A proline near the end of a helix juts from the surface of the bacterial quinol monooxygenase YgiN, just before a loop leads into an exposed β-strand. This patch is the target of a 67-residue minibinder. All structures and binding effects described here are computed, and none is measured.

Target sequence: MSQLTVIATMRAKPGKEADLQEHLLRLVPQTRTEAGCIDYDLHRLQEDPSVFVMYENWVDRGELDKHLQMPYMRAFGAALPDLLRSPLELQMLDTLSTPRA

Starting binder: EEKEYTVEEGLEIVKNAPNISEDAKETLRKFILEVDKRKDELNVDLKIYAVEEDGKWYVVVFTYYRR

The predicted pose of the binder on its target:
């Protein structure tokens, strides 16, 4: 049984870094209540603090799809054109190493 | 359920969405057009997802790396 790992990268418009961070921080506790959410951890690039990265693990693709339809995710999506300088970037990863016990 | 749209369809949805501000429409249009123009160079796929509820459109544009 393999989980789905997702790396989501978000690049803030100049002057919108704090607003983007606030939006993303609000998503974390809400997302972690979803039964299909294994990990949902927010990061920021050290060399470019306008770039935020969410490290995500989901039980499967269906659970990710449910997440994307949540009201708070739709609200976040509506805010993105005012916050991001480029489209949200997703990387879907195959996990090759054995998960920790 | 949300659906993935083509570039042309996505641009039309964004143009006509009553709930999206003009500034947000311009940003979404730029996202779609610039990524579509350069997708092979950047080795990405462009995704335009949208759902309509109660006459409002919720549109998300994102990319993901090929392979």
């Amino acid at each position: 049984m393999s989980q789905l790992t997702v790396i989501a990268t978000m690049r803030a418009k100049p002057g919108k870094e704090a607003d983007l961070q606030e939006h993303l921080l609000r998503l974390v506790p809400q997302t972690r209540t979803e039964a299909g959410c294994i990990d949902y951890d927010l990061h920021r690039l050290q060399e470019d603090p306008s770039v935020f990265v969410m490290y995500e693990n989901w039980v499967d693709r269906g659970e990710l799809d449910k997440h994307l339809q949540m009201p708070y995710m739709r609200a976040f999506g509506a805010a993105l054109p005012d916050l991001l300088r480029s489209p949200l970037e997703l990387q879907m990863l195959d996990t090759l190493s054995t998960p920790r016990a | 359920e949300e659906k993935e749209y083509t570039v042309e369809e996505g641009l039309e949805i964004v143009k006509n969405a009553p709930n999206i501000s003009e500034d947000a429409k311009e940003t979404l249009r730029k996202f779609i057009l610039e990524v579509d123009k350069r997708k092979d160079e950047l080795n990405v796929d462009l995704k335009i997802y949208a759902v309509e509820e109660d006459g409002k459109w919720y549109v998300v544009v994102f990319t993901y790396y090929r392979r």

The proline is the target's P81, and A24, T27 and L28 of binder helix 2 gather around it. Farther along that helix, F31 and V35 meet the target's loop. Binder strand 2 pairs with the target's L88 and L90, while V51 and E53 of binder strand 1 meet the target's R74. Each round mutates the best binder so far, called the incumbent, and is judged against it.

Round 1, L28→F + V61→M, is predicted to destabilize the complex severely. L28 rests against the target's P81, and V61 on strand 2 only grazes the target's P87 and L88. The variant cannot be placed reliably, so its contacts are unknown. Either larger side chain may crowd the interface.

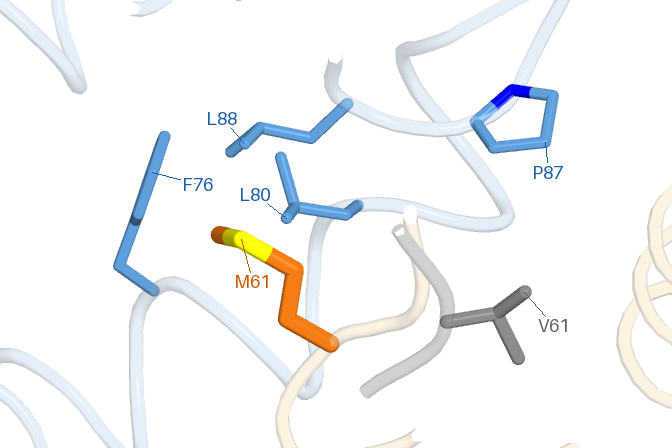
V61→M overlaid on the incumbent's pose, with the old side chain gray, the new one orange and the target's F76, L80, P87 and L88 blue. Here and below, any dashes link polar atoms that lie close in one sampled model; the text goes by what most predictions agree on, which may be fewer bonds.

Round 2 tries A24→L, which is predicted to bind far worse. Alanine's methyl group sits against the target's P81, and with leucine no dependable arrangement emerges. This lone mutation suggests that there is little room beside the proline, even for a hydrophobic group.

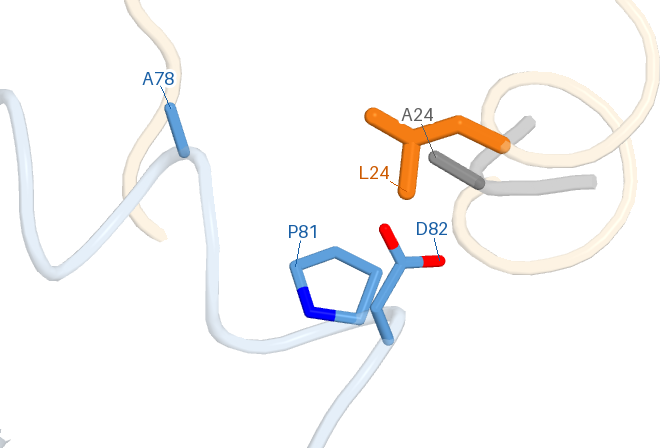
A24→L beside the target's A78, P81 and D82.

In round 3, A24→K + T63→L is predicted to bind much worse. Lysine puts length and charge where alanine met the target's P81. T63 hydrogen-bonds to the target's L88 and L90 through its backbone, which leucine could in principle also do. Suspicion thus falls on position 24, but no trustworthy model confirms it.

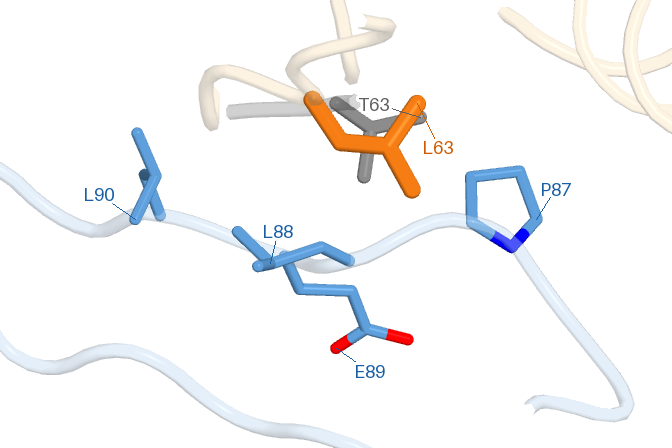
T63→L overlaid on the incumbent's pose, near the target's P87, L88, E89 and L90.

Round 4, V61→W + T63→M, is predicted to destabilize the complex. Both mutations enlarge strand 2 side chains near the target's P87 and L88, and the binder's placement becomes uncertain. Bulk here may hinder the close approach that strand pairing needs.

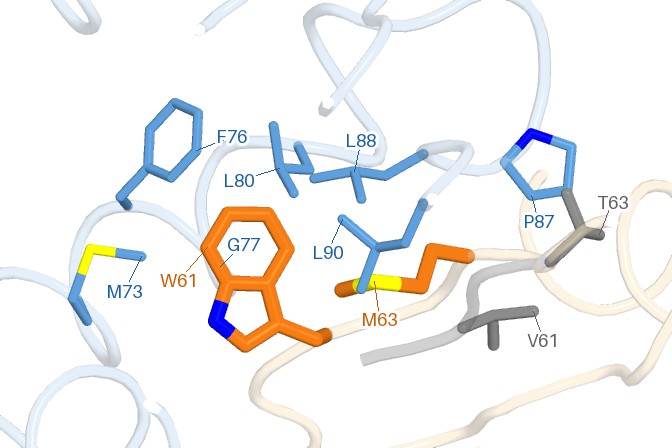
V61→W + T63→M overlaid on the incumbent's pose, among target residues including F76, L80, P87 and L88.

With V51→I + Y65→I, round 5 leaves predicted binding about the same. I51 touches the target's R74 as valine did. Position 65 trades tyrosine's hydrogen bond to the target's E89 for packing there, keeps the target's Q91 contact and adds a backbone bond to its L90. Gains and losses may cancel, and the starting design remains the incumbent.

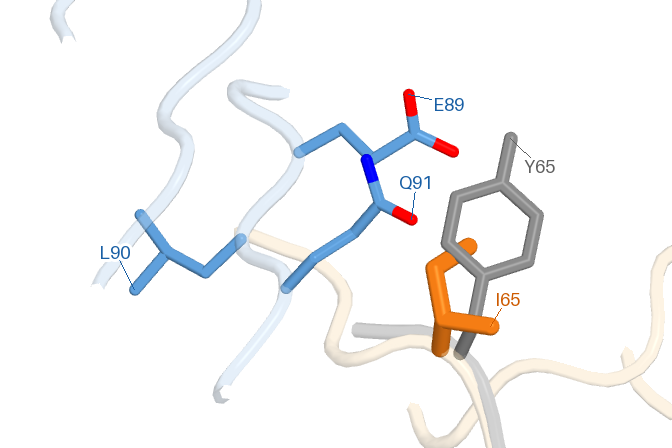
Y65→I next to the target's E89, L90 and Q91.

Round 6 makes F31→W and is predicted to stabilize the complex. Phenylalanine lies along the target's loop from L84 to P87. Tryptophan keeps those contacts and also reaches the target's P81, so its broader ring probably helps by covering the junction of helix and loop. W31 is carried forward.

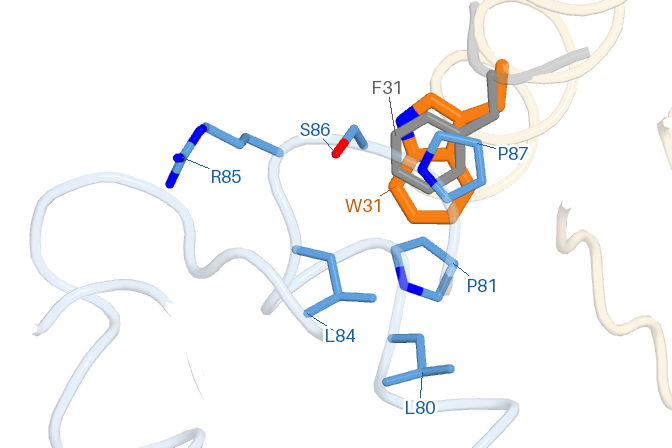
F31→W with the target's L80, P81 and loop residues L84 to P87.

Round 7, W31→T + V61→F, is predicted to bind far worse. Threonine is too short to span the target's P81 and loop as tryptophan does, while phenylalanine adds bulk where V61 now meets the target's P87. Either could explain why the variant finds no convincing placement.

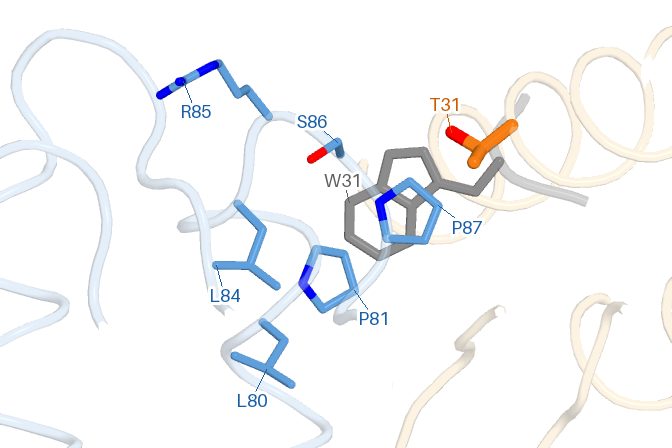
W31→T facing the target's P81 and L84 to P87.

In round 8, W31→I + E53→A is predicted to destabilize the complex greatly. The pair removes both the ring covering the target's loop and the salt bridge to the target's R74. No reliable structure results, and the cost cannot be divided between the two losses.

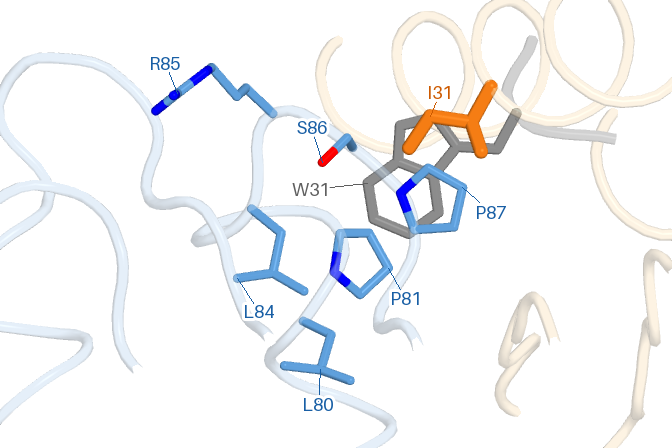
W31→I near the target's L80, P81 and L84 to P87.

Round 9 tests Y65→K, which is predicted to bind better. In the incumbent, tyrosine only leans on the target's Q91. Lysine keeps that contact, lies against the target's E89 and forms a backbone hydrogen bond with its L90. Isoleucine made similar contacts in round 5 without a net gain, so a positive charge near the glutamate may matter, although no salt bridge is modelled. K65 joins the incumbent.

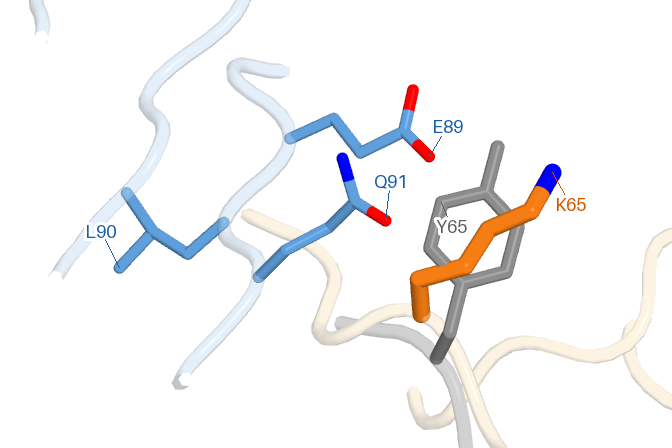
Y65→K alongside the target's E89, L90 and Q91.

Round 10, A24→L + E53→R, is predicted to bind much worse. Leucine beside the target's P81 was already costly alone, and arginine replaces the salt bridge to the target's R74 with a likely repulsion. The variant has no dependable placement from which to judge that second effect.

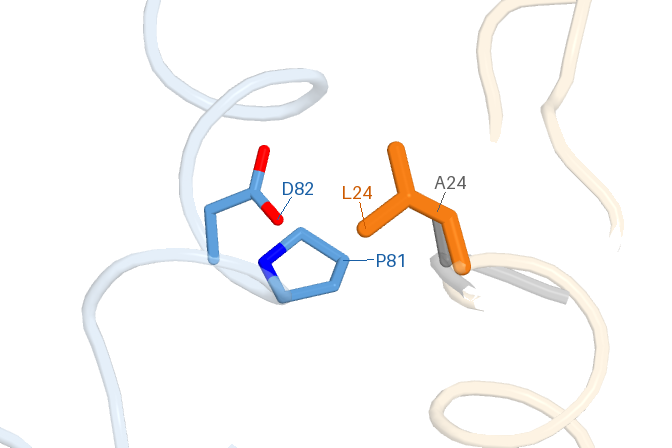
A24→L by the target's P81 and D82.

In round 11, V60→M + F62→I is predicted to stabilize the complex. On strand 2, V60 just brushes the target's G77, whereas methionine also reaches lightly toward its M73 and L88. I62 retains phenylalanine's contacts with the target's L88 and L90. Elsewhere, binder Y58 gains contact with target R74, and binder T63 gains packing on target P87 and a hydrogen bond to the target's L88 backbone, while binder Y64 loses its bond to target R61. The strand seems to settle more snugly, though neither mutation can be credited alone. Both are kept.

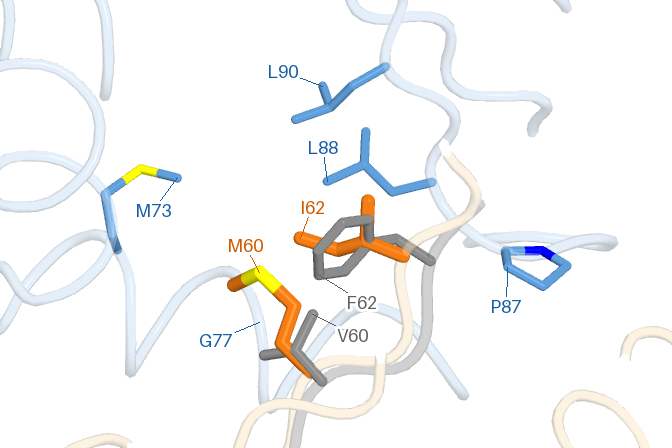
V60→M + F62→I with the target's M73, G77, P87, L88 and L90.

Round 12 brings M60→L + T63→Y and is predicted to bind worse. Leucine, like methionine, makes only glancing contacts. Tyrosine preserves the strand pairing and adds contact with the target's E89, but lacks threonine's extra hydrogen bond to the target's L88 backbone. That loss, the ring's bulk or the leucine could contribute.

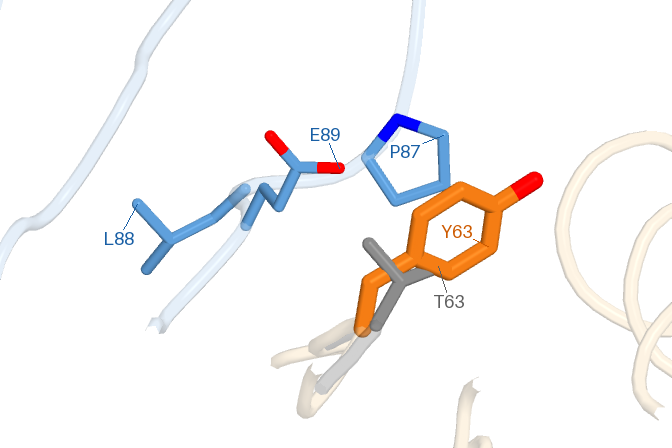
T63→Y beside the target's P87, L88 and E89.

For round 13, W31→A + M60→F is predicted to destabilize the complex severely. Of the target surface that tryptophan covers, from L80 and P81 to P87, alanine reaches only P87. F60 actually sits more firmly against the target's M73, G77, L80 and L88, which points to the missing tryptophan as the likelier cause.

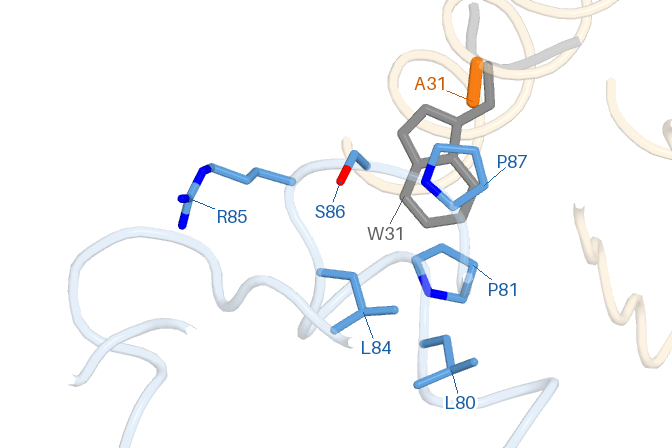
W31→A opposite the target's L80, P81 and L84 to P87.

Round 14, A24→V + I62→E, is predicted to bind far worse. Valine adds branching beside the target's P81, and glutamate brings a charge to the target's hydrophobic L88 and L90, where shedding water would be costly. Both explanations are plausible, but the complex is too uncertain to check them.

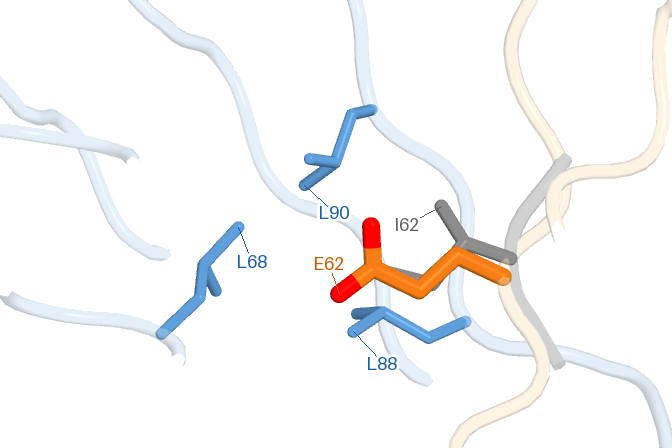
I62→E overlaid on the incumbent's pose, with the target's L68, L88 and L90.

In round 15, T63→Y + K65→T is predicted to destabilize the complex greatly. Y63 again keeps the strand pairing while giving up the extra bond to the target's L88. T65 holds lysine's contacts with the target's L90 and Q91. The contacts do not explain so large a drop, though losing the positive charge may contribute.

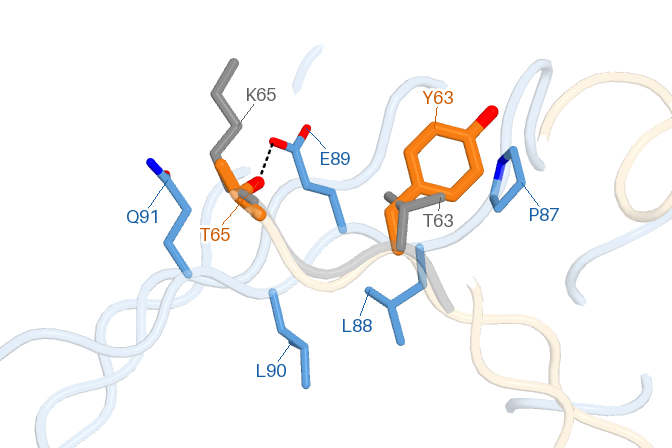
T63→Y + K65→T along the target's P87 to Q91.

Round 16 makes Y58→F, with essentially no change in predicted binding. Either ring on strand 2 lies against the target's R74, suggesting that the hydroxyl adds little. The incumbent keeps Y58.

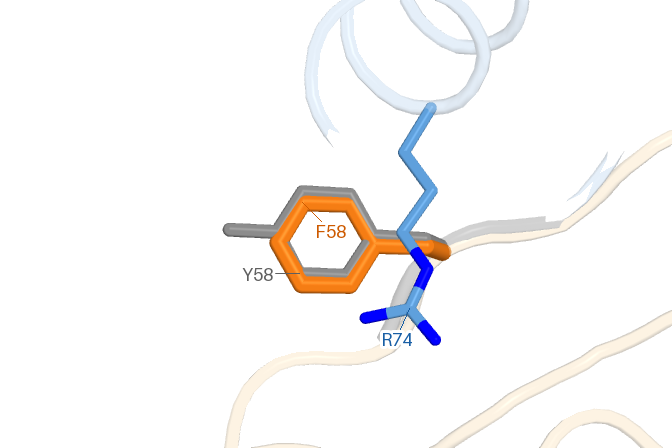
Y58→F next to the target's R74.

Round 17, E2→L + T63→A, is predicted to bind about as well as the incumbent, which stays. In the binder's N-terminal loop, L2 keeps the contact with target Q69 and adds a backbone hydrogen bond to it. A63 preserves strand pairing but loses the target's P87 contact and the extra bond to its L88. Binder W31 picks up target R85, while binder Y58 leaves target R74. These changes may offset one another, so threonine's side chain appears dispensable at least in this combination.

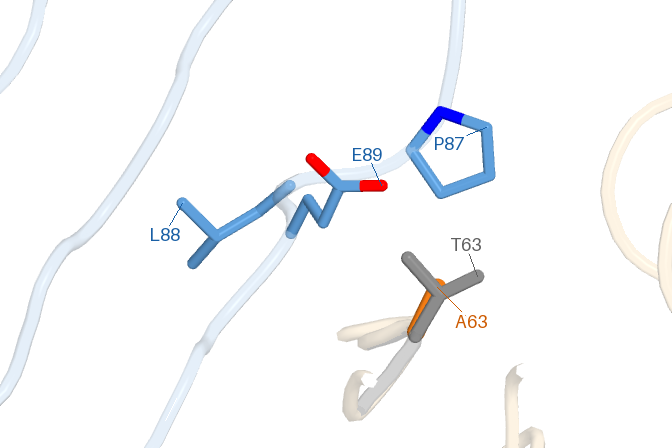
T63→A near the target's P87, L88 and E89.

In round 18, E1→S + E2→M is predicted to bind better. E1 has no steady partner, whereas serine skims the target's Q69 and R74. M2 keeps the contact with target Q69 and adds a backbone hydrogen bond to it, and binder M60 settles against target G77. Leucine made the same bond in round 17, so the bond may not be the whole explanation, and the two mutations are not separated. Both are kept.

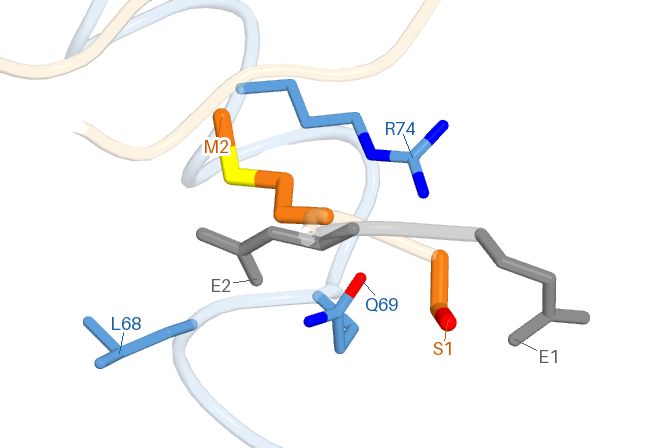
E1→S + E2→M with the target's L68, Q69 and R74.

The best design overall carries E1→S + E2→M + F31→W + V60→M + F62→I + Y65→K. It is predicted to bind far better than the start, and its interface is modelled with confidence.

Final binder: SMKEYTVEEGLEIVKNAPNISEDAKETLRKWILEVDKRKDELNVDLKIYAVEEDGKWYVMVITYKRR

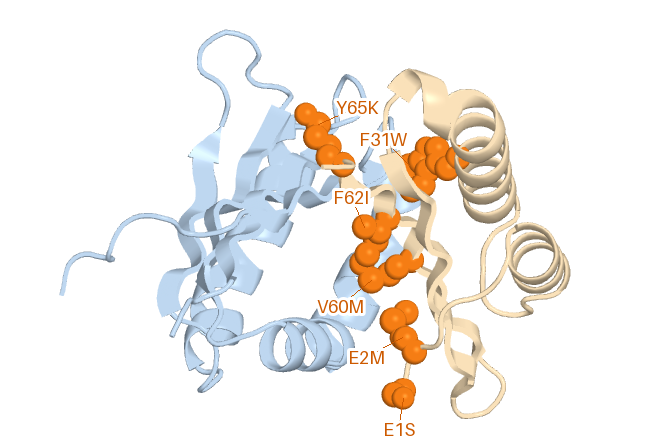
The whole final complex, with the target pale blue, the binder pale orange and side chains that differ from the start as orange spheres.

The predictions favor a binder whose helix fits closely around the target's P81. That means a small alanine at binder position 24, supported by T27 and L28, and a broad tryptophan at 31 reaching from the proline across the target's loop. Along strand 2, they favor backbone pairing from positions 63 and 65 to the target's L88 and L90, with a compact residue such as threonine at 63 and lysine at 65 near the target's E89. Valine at 61 and the combination of methionine at 60 with isoleucine at 62 supply hydrophobic contact.

Around the edges, the favored binder has E53 and an aromatic ring at 58 against the target's R74, and uncharged first residues near its Q69. Binder Y64 also meets target L90 and M92, and binder R67 forms a salt bridge with target D94, though neither position is varied.

The clearest things to avoid are enlarging position 24 and shrinking position 31. On weaker evidence from paired mutations, the predictions also disfavor bulk at 28, 61 or 63, a negative charge at 62, and the loss of the glutamate at 53.